Researcher: This site on ribosomal protein uS9 from Thermus thermophilus sets greasy helical side chains among charged ones, beside a loop with exposed backbone. How does an antibody Fv cover the greasy part while satisfying the polar groups?

The target is: MEQYYGTGRRKEAVARVFLRPGNGKVTVNGQDFNEYFQGLVRAVAALEPLRAVDALGHFDAYITVRGGGKSGQIDAIKLGIARALVQYNPDYRAKLKPLGFLTRDARVVERKKYGKHKARRAPQYSKR

The starting design is: VH: QITLKESGPTLVKPTQTLTLTCTFSGFLLSKSVVIISWIRQPPGKALEWLASIYFLDAKYYNPSLKSRLTVTKDTSKNQVVLTMTNMDPVDTATYYCARMTFPEPPYWGQGTLVTVSS VL: DIQMTQSPSSLSTSVGDRVTITCRASQDIDPDFAWYQQKPGKAPKLLIYDATKLRSGVASRFSGSGSGTDFTFTISSLQPEDVATYFCQQDYIYPLTFGQGTKLEIK

A model of the two together, with the target as the first chain:
Amino acid sequence: MEQYYGTGRRKEAVARVFLRPGNGKVTVNGQDFNEYFQGLVRAVAALEPLRAVDALGHFDAYITVRGGGKSGQIDAIKLGIARALVQYNPDYRAKLKPLGFLTRDARVVERKKYGKHKARRAPQYSKR
Amino acid sequence: QITLKESGPTLVKPTQTLTLTCTFSGFLLSKSVVIISWIRQPPGKALEWLASIYFLDAKYYNPSLKSRLTVTKDTSKNQVVLTMTNMDPVDTATYYCARMTFPEPPYWGQGTLVTVSS
Amino acid sequence: DIQMTQSPSSLSTSVGDRVTITCRASQDIDPDFAWYQQKPGKAPKLLIYDATKLRSGVASRFSGSGSGTDFTFTISSLQPEDVATYFCQQDYIYPLTFGQGTKLEIK
Repeated sequence: MEQYYGTGRRKEAVARVFLRPGNGKVTVNGQDFNEYFQGLVRAVAALEPLRAVDALGHFDAYITVRGGGKSGQIDAIKLGIARALVQYNPDYRAKLKPLGFLTRDARVVERKKYGKHKARRAPQYSKR
Repeated sequence: QITLKESGPTLVKPTQTLTLTCTFSGFLLSKSVVIISWIRQPPGKALEWLASIYFLDAKYYNPSLKSRLTVTKDTSKNQVVLTMTNMDPVDTATYYCARMTFPEPPYWGQGTLVTVSS
Repeated sequence: DIQMTQSPSSLSTSVGDRVTITCRASQDIDPDFAWYQQKPGKAPKLLIYDATKLRSGVASRFSGSGSGTDFTFTISSLQPEDVATYFCQQDYIYPLTFGQGTKLEIK
């Protein structure tokens, strides 16, 4: 069975993503993606790496997550999907990396790079 | 250029069913990771969210109106449809559809005024 | 459900004045919070997203601050074209909810 694997981490959240050729089925910890995230609006962002490489509807994704809150798990899943896609097709790295989808700790890196050692009160997740 | 356009009747009688259609240009529902939302605004009042539909066909409804609302999509026509049963004069409002993605800002339609009266 | 309580309901002030509008969420929604401007007959226009981020193309006199449950919208120097109704919104979890609005007028 062809399967492509990626891991993602965000703070305490850890995601393990298994992509298989398919038609867009997505599960998280054995539940349907939308059922698992029950009304959390940001959940849709986890699937953006698939859109970025025009792969929506071409893979089934089987995902397990542990630790952290749902927001951290969404970010962990996004990274895991991006990494699994690169395992599927290494040429996707050129599309995914400039969009920030392959960066593990983007927020920590941004704070440290800042010249900005003082805290910003608002998170900057949209800069990934 | 992304645009959304609401269409449907502008006058509805009490107890009738309202059907509104949101038609998209500049993107395809079948190829997009998006949320389409319906929001209304009674004259002079706050915005009220009605329903959303995800690209994976998950649907969410305002709990106070859930029994009256149905949202569906038709990817072949690039449209999302809202149905609201048992209309009442208090449902008079401008109805908007909106496209939400992350991290992009949302896109709103221009809205359509629906008046419910005898 | 998350209630958004906006204050004041209306505000009348002079061109050049600093304008401050506040919004309180009934639970922590940071940073999934936005400010909209709406002129009569028009759809809402997004000004601020993620509580503090200015949307591209929006004038720098607009800003957002706050975190957790307490959020503030500021116009540093009111201009005539800023006459509008302003709404806050949470986009953290369904059902999506909006503040009741603040009608801003010039004296």

Modeller: Every structure and binding verdict here comes from computation, not measurement. I mark binder residues HC for heavy chain and LC for light, numbered sequentially along each chain.

Researcher: Does HC L56T cost us anything in binding?

Modeller: No, predicted binding holds. Leucine only grazes target G24, N34 and L47, and threonine grazes just L47. The pose shifts, and HC Y60 gains a hydrogen bond to target N34 while HC A58 loses its packing there. The starting design remains our baseline.

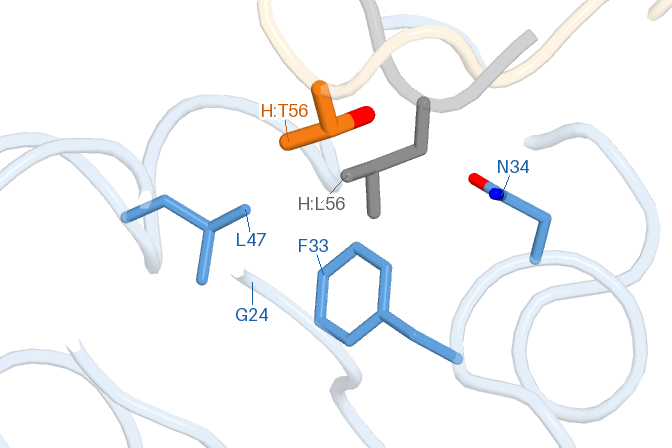
HC L56T is shown with the old side chain gray, the new one orange, and target G24, F33, N34 and L47 blue. Throughout, dashed lines are the polar contacts of just the one model drawn; a bond that most other predictions lack is treated as absent in the text.

Researcher: If HC I35V and HC Y54F were made, would binding suffer?

Modeller: No, it is expected to hold steady. The shorter valine loosens contact with target V44. Phenylalanine lacks the hydroxyl that bonds to the backbone of target L40, and merely brushes N34. In the shifted pose, HC E104 gains a salt bridge to target R51, perhaps offsetting lost packing by HC F102. Neither mutation is kept.

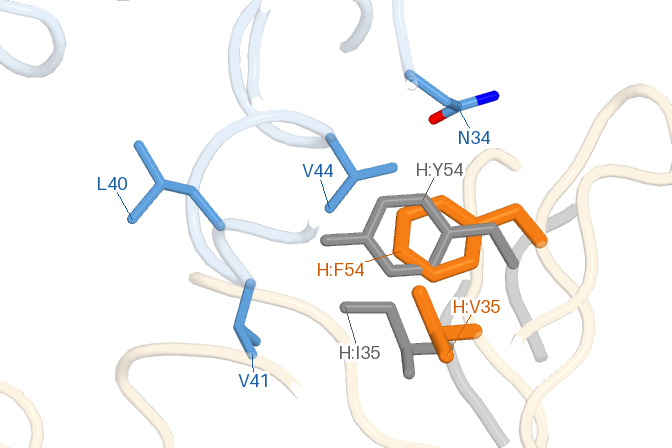
HC Y54F and I35V appear with target N34, L40, V41 and V44.

Researcher: Does the variant with HC A58T and LC Y92K bind more tightly than the baseline?

Modeller: No, far less tightly, by prediction. In the baseline, HC A58 rests against target N34, while LC Y92 covers target L40 and pairs backbones with V41. The variant has no reliable pose. Lysine's charge may suit that greasy neighbourhood poorly, but the two effects cannot be separated, and both mutations are dropped.

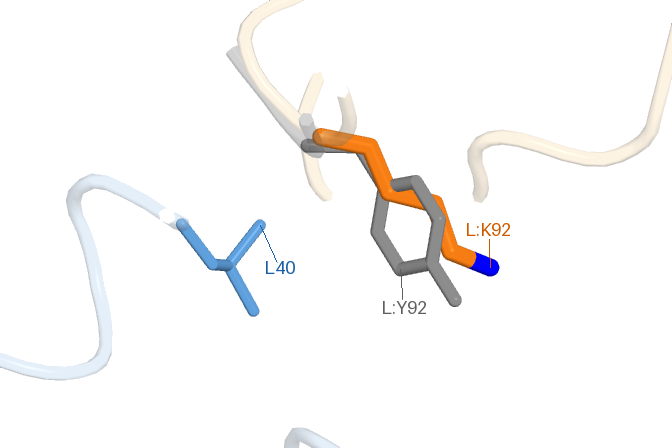
LC Y92K is shown with target L40, the old binder laid onto the new pose.

Researcher: Does HC Y54M cost us any binding?

Modeller: No, it gains predicted binding. Tyrosine's hydrogen bond to the target L40 backbone gives way to methionine packing against V44. The pose shifts, bringing LC I93 against target G39. A flexible, nonpolar side chain may settle more easily here. This becomes the baseline.

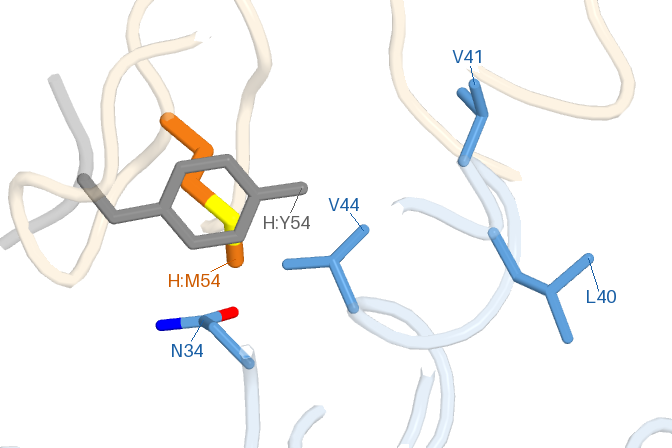
HC Y54M appears with target N34, L40, V41 and V44.

Researcher: Would binding suffer with HC I35S and HC M100I?

Modeller: No, it would hold steady in the model. Small, polar serine gives up most of the contact with target V44, while HC I100 packs against target V41, which methionine only skims. The loss and gain may cancel. The baseline stays.

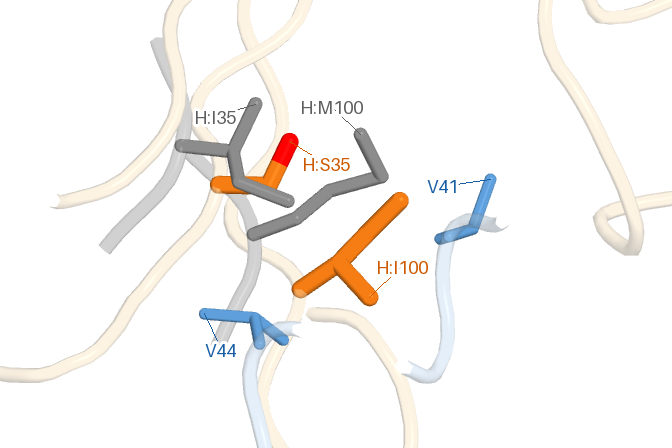
HC I35S and M100I appear with target V41 and V44.

Researcher: Does the variant with HC E104Q and LC Y94T bind more tightly?

Modeller: No, it is predicted to bind about as tightly. Neither residue at HC 104 makes steady target contact. LC T94 loses tyrosine's packing against target G39 and V41 but retains the backbone hydrogen bond to G39, suggesting the ring is dispensable. Neither mutation carries forward.

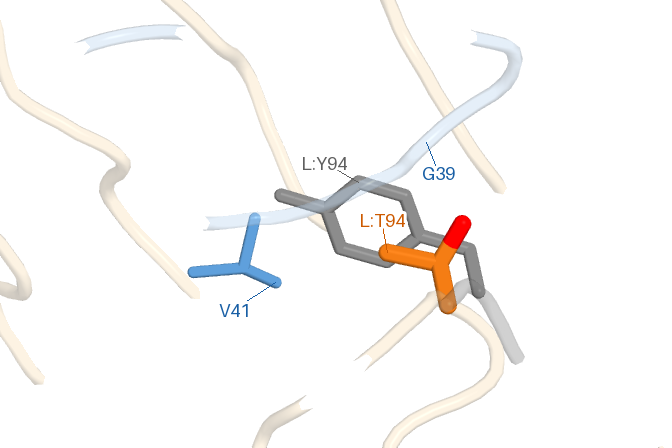
LC Y94T appears with target G39 and V41.

Researcher: Does HC E104D cost us anything?

Modeller: No, computed binding holds. Aspartate keeps the charge on a shorter side chain and, like glutamate, finds no steady partner. HC M100 gains packing against target V41 without evident benefit, so the baseline is unchanged.

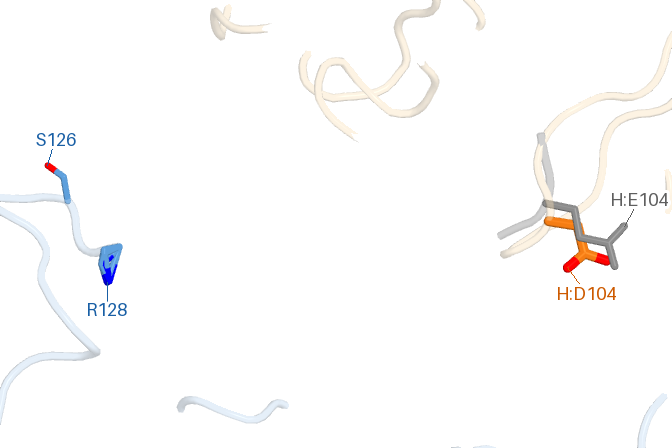
HC E104D is shown with target S126 and R128.

Researcher: If HC V33W and HC A58T were made, would binding suffer?

Modeller: Yes, predicted binding would suffer. HC V33 contacts target V44, E48, R51 and L56. Tryptophan adds L47 and L50 but leaves V44, and HC I35 and M54 lose that target valine too. Threonine keeps alanine's packing against target N34 and adds a hydrogen bond. The bulky ring may lift its neighbours off target V44, though neither mutation is isolated. Both are dropped.

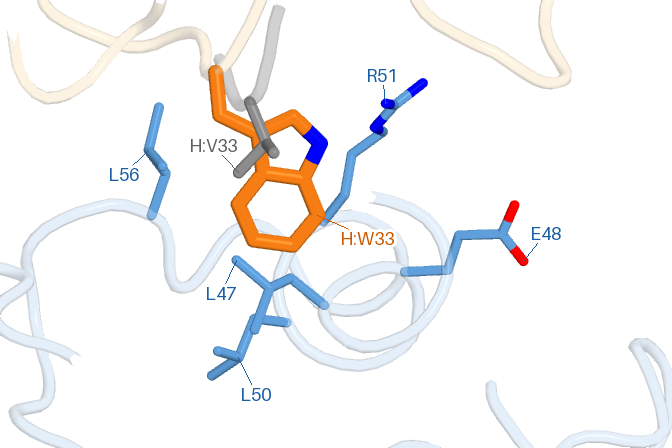
HC V33W appears with target L47, E48, L50, R51 and L56, the old binder laid onto the new pose.

Researcher: Does the LC Y94V variant bind more tightly than the baseline?

Modeller: Yes, more tightly in the prediction. Valine gives up tyrosine's contact with target V41 but keeps both the backbone bond and the packing at G39, where threonine keeps only the bond. A compact, nonpolar residue seems to suit this loop. Elsewhere, HC V33 gains target L47 and HC L56 gains target V26, while HC M54 leaves target V44. This is the new baseline.

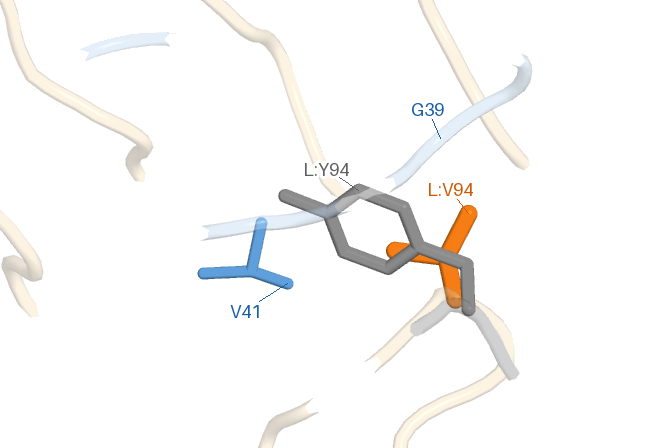
LC Y94V appears with target G39 and V41.

Researcher: Does HC K31P cost us any binding?

Modeller: Yes, modelled binding weakens. Lysine only brushes target R51 and L56, and proline packs against that leucine. However, HC V33 loses target V44, HC L56 loses target V26, and HC R99 approaches the like-charged target R51. Proline's rigid backbone may reshape the first HC loop unfavorably. Lysine stays.

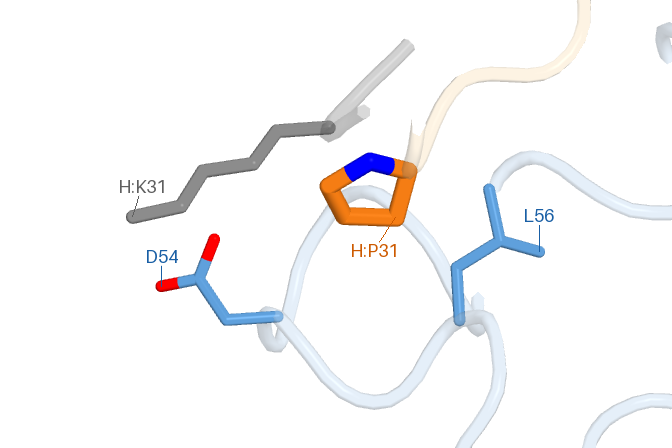
HC K31P appears with target D54 and L56.

Researcher: If HC M54F were made, would binding suffer?

Modeller: No, it is actually predicted to improve. Both side chains lie against target G39, so the contacts do not explain the gain. A flat, less flexible ring may suit the backbone that glycine leaves exposed. Phenylalanine joins the baseline.

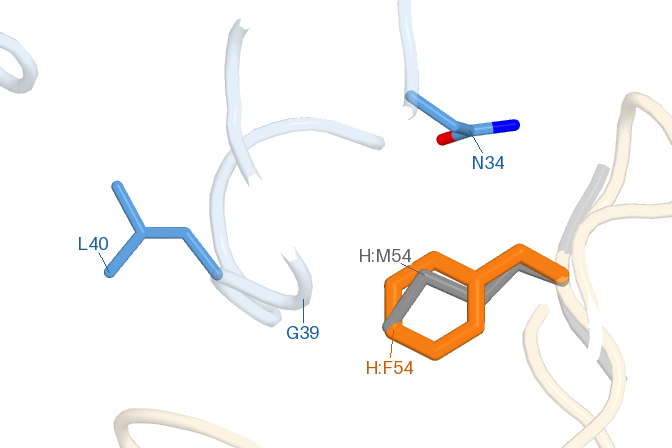
HC M54F appears with target N34, G39 and L40, the old binder laid onto the new pose.

Researcher: Does the variant with HC F55M and HC A58G bind more tightly?

Modeller: Yes, slightly more tightly, by prediction. Where phenylalanine contacts target L47, methionine reaches F33, V44 and L47 and adds a backbone hydrogen bond to N34. Glycine surrenders most of alanine's contact with target N34. Methionine may follow the greasy surface better, or glycine may make room, so the credit belongs to the pair. Both are kept.

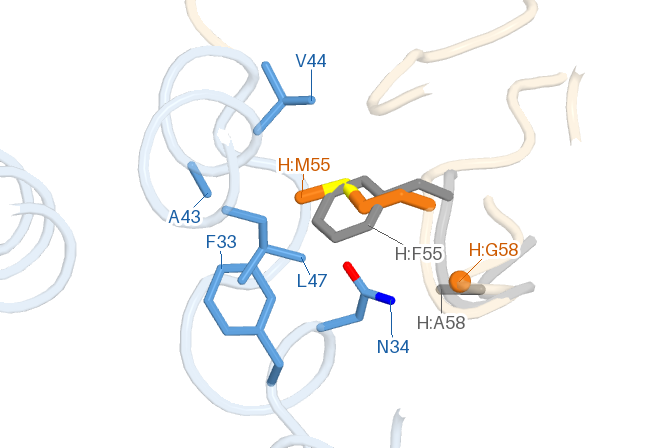
HC F55M and A58G appear with target F33, N34, A43, V44 and L47.

Researcher: Does HC I35V alone cost us anything?

Modeller: No, predicted binding holds. Valine reaches target V41 and V44 as isoleucine does, so the extra carbon seems unnecessary. HC F54 picks up target V44 as HC M55 loses it. The baseline keeps isoleucine.

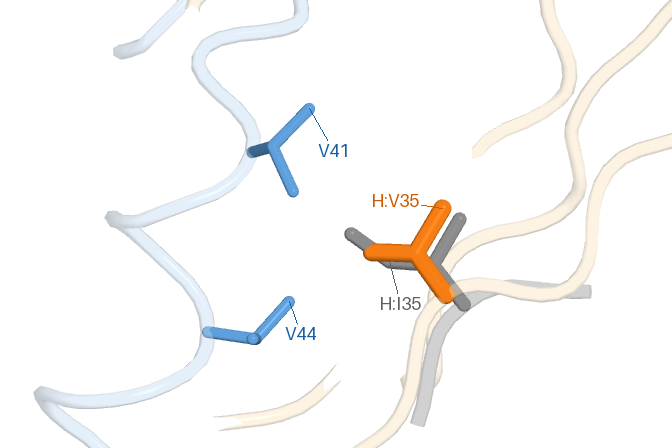
HC I35V appears with target V41 and V44.

Researcher: Would binding suffer with HC F54Y?

Modeller: No, it is expected to hold steady. Tyrosine still lies against target G39 and adds a hydrogen bond to its backbone, but loses V41. The hydroxyl therefore seems tolerable, and the earlier gains at this position may depend on the surrounding residues and pose. Phenylalanine stays.

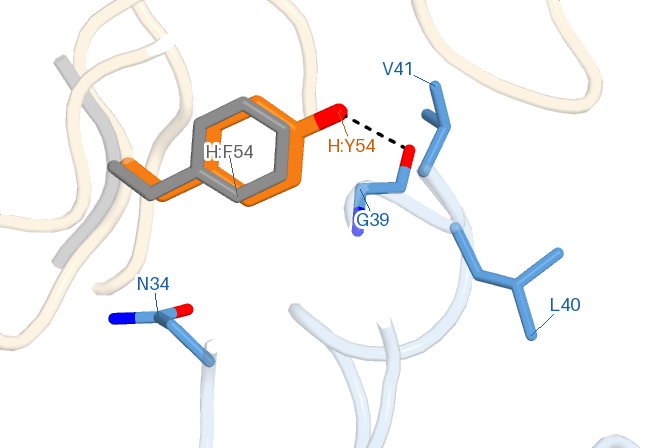
HC F54Y appears with target N34, G39, L40 and V41.

Researcher: Which design ranks best overall?

Modeller: The one carrying HC Y54F, F55M and A58G with LC Y94V. It has a confidently modelled interface and is predicted to bind far better than the start.

Its sequence is: VH: QITLKESGPTLVKPTQTLTLTCTFSGFLLSKSVVIISWIRQPPGKALEWLASIFMLDGKYYNPSLKSRLTVTKDTSKNQVVLTMTNMDPVDTATYYCARMTFPEPPYWGQGTLVTVSS VL: DIQMTQSPSSLSTSVGDRVTITCRASQDIDPDFAWYQQKPGKAPKLLIYDATKLRSGVASRFSGSGSGTDFTFTISSLQPEDVATYFCQQDYIVPLTFGQGTKLEIK

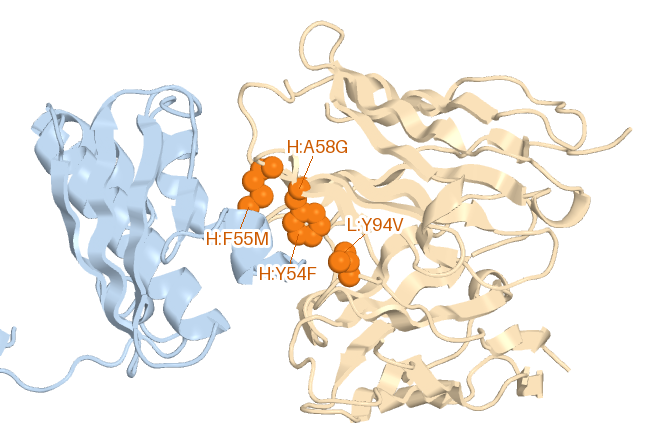
The whole final complex shows the target pale blue and the binder pale orange, with side chains that differ from the start as orange spheres.

Researcher: What does this target want from a binder?

Modeller: The predictions favor nonpolar cover over target V41, V44 and L47. That means modest branched side chains at HC 33 and 35, methionine at HC 55 paired with glycine at HC 58, and hydrophobic support from HC L56, M100 and F102.

Along the target loop, they favor an aromatic ring at HC 54 and compact valine at LC 94, both against target G39, with LC Y92 and I93 covering target L40. Polar groups find partners too: the backbones of LC 92 and 94 bond to target V41 and G39 respectively, HC Y60 bonds to the backbone of target N34 and G39, and LC D32 forms a salt bridge with target R42.

They disfavor proline at HC 31. More tentatively, since each comes paired with HC A58T, they disfavor lysine at LC 92 and tryptophan at HC 33. A mutation can add contacts of its own and still weaken predicted binding, so check what its neighbours lose.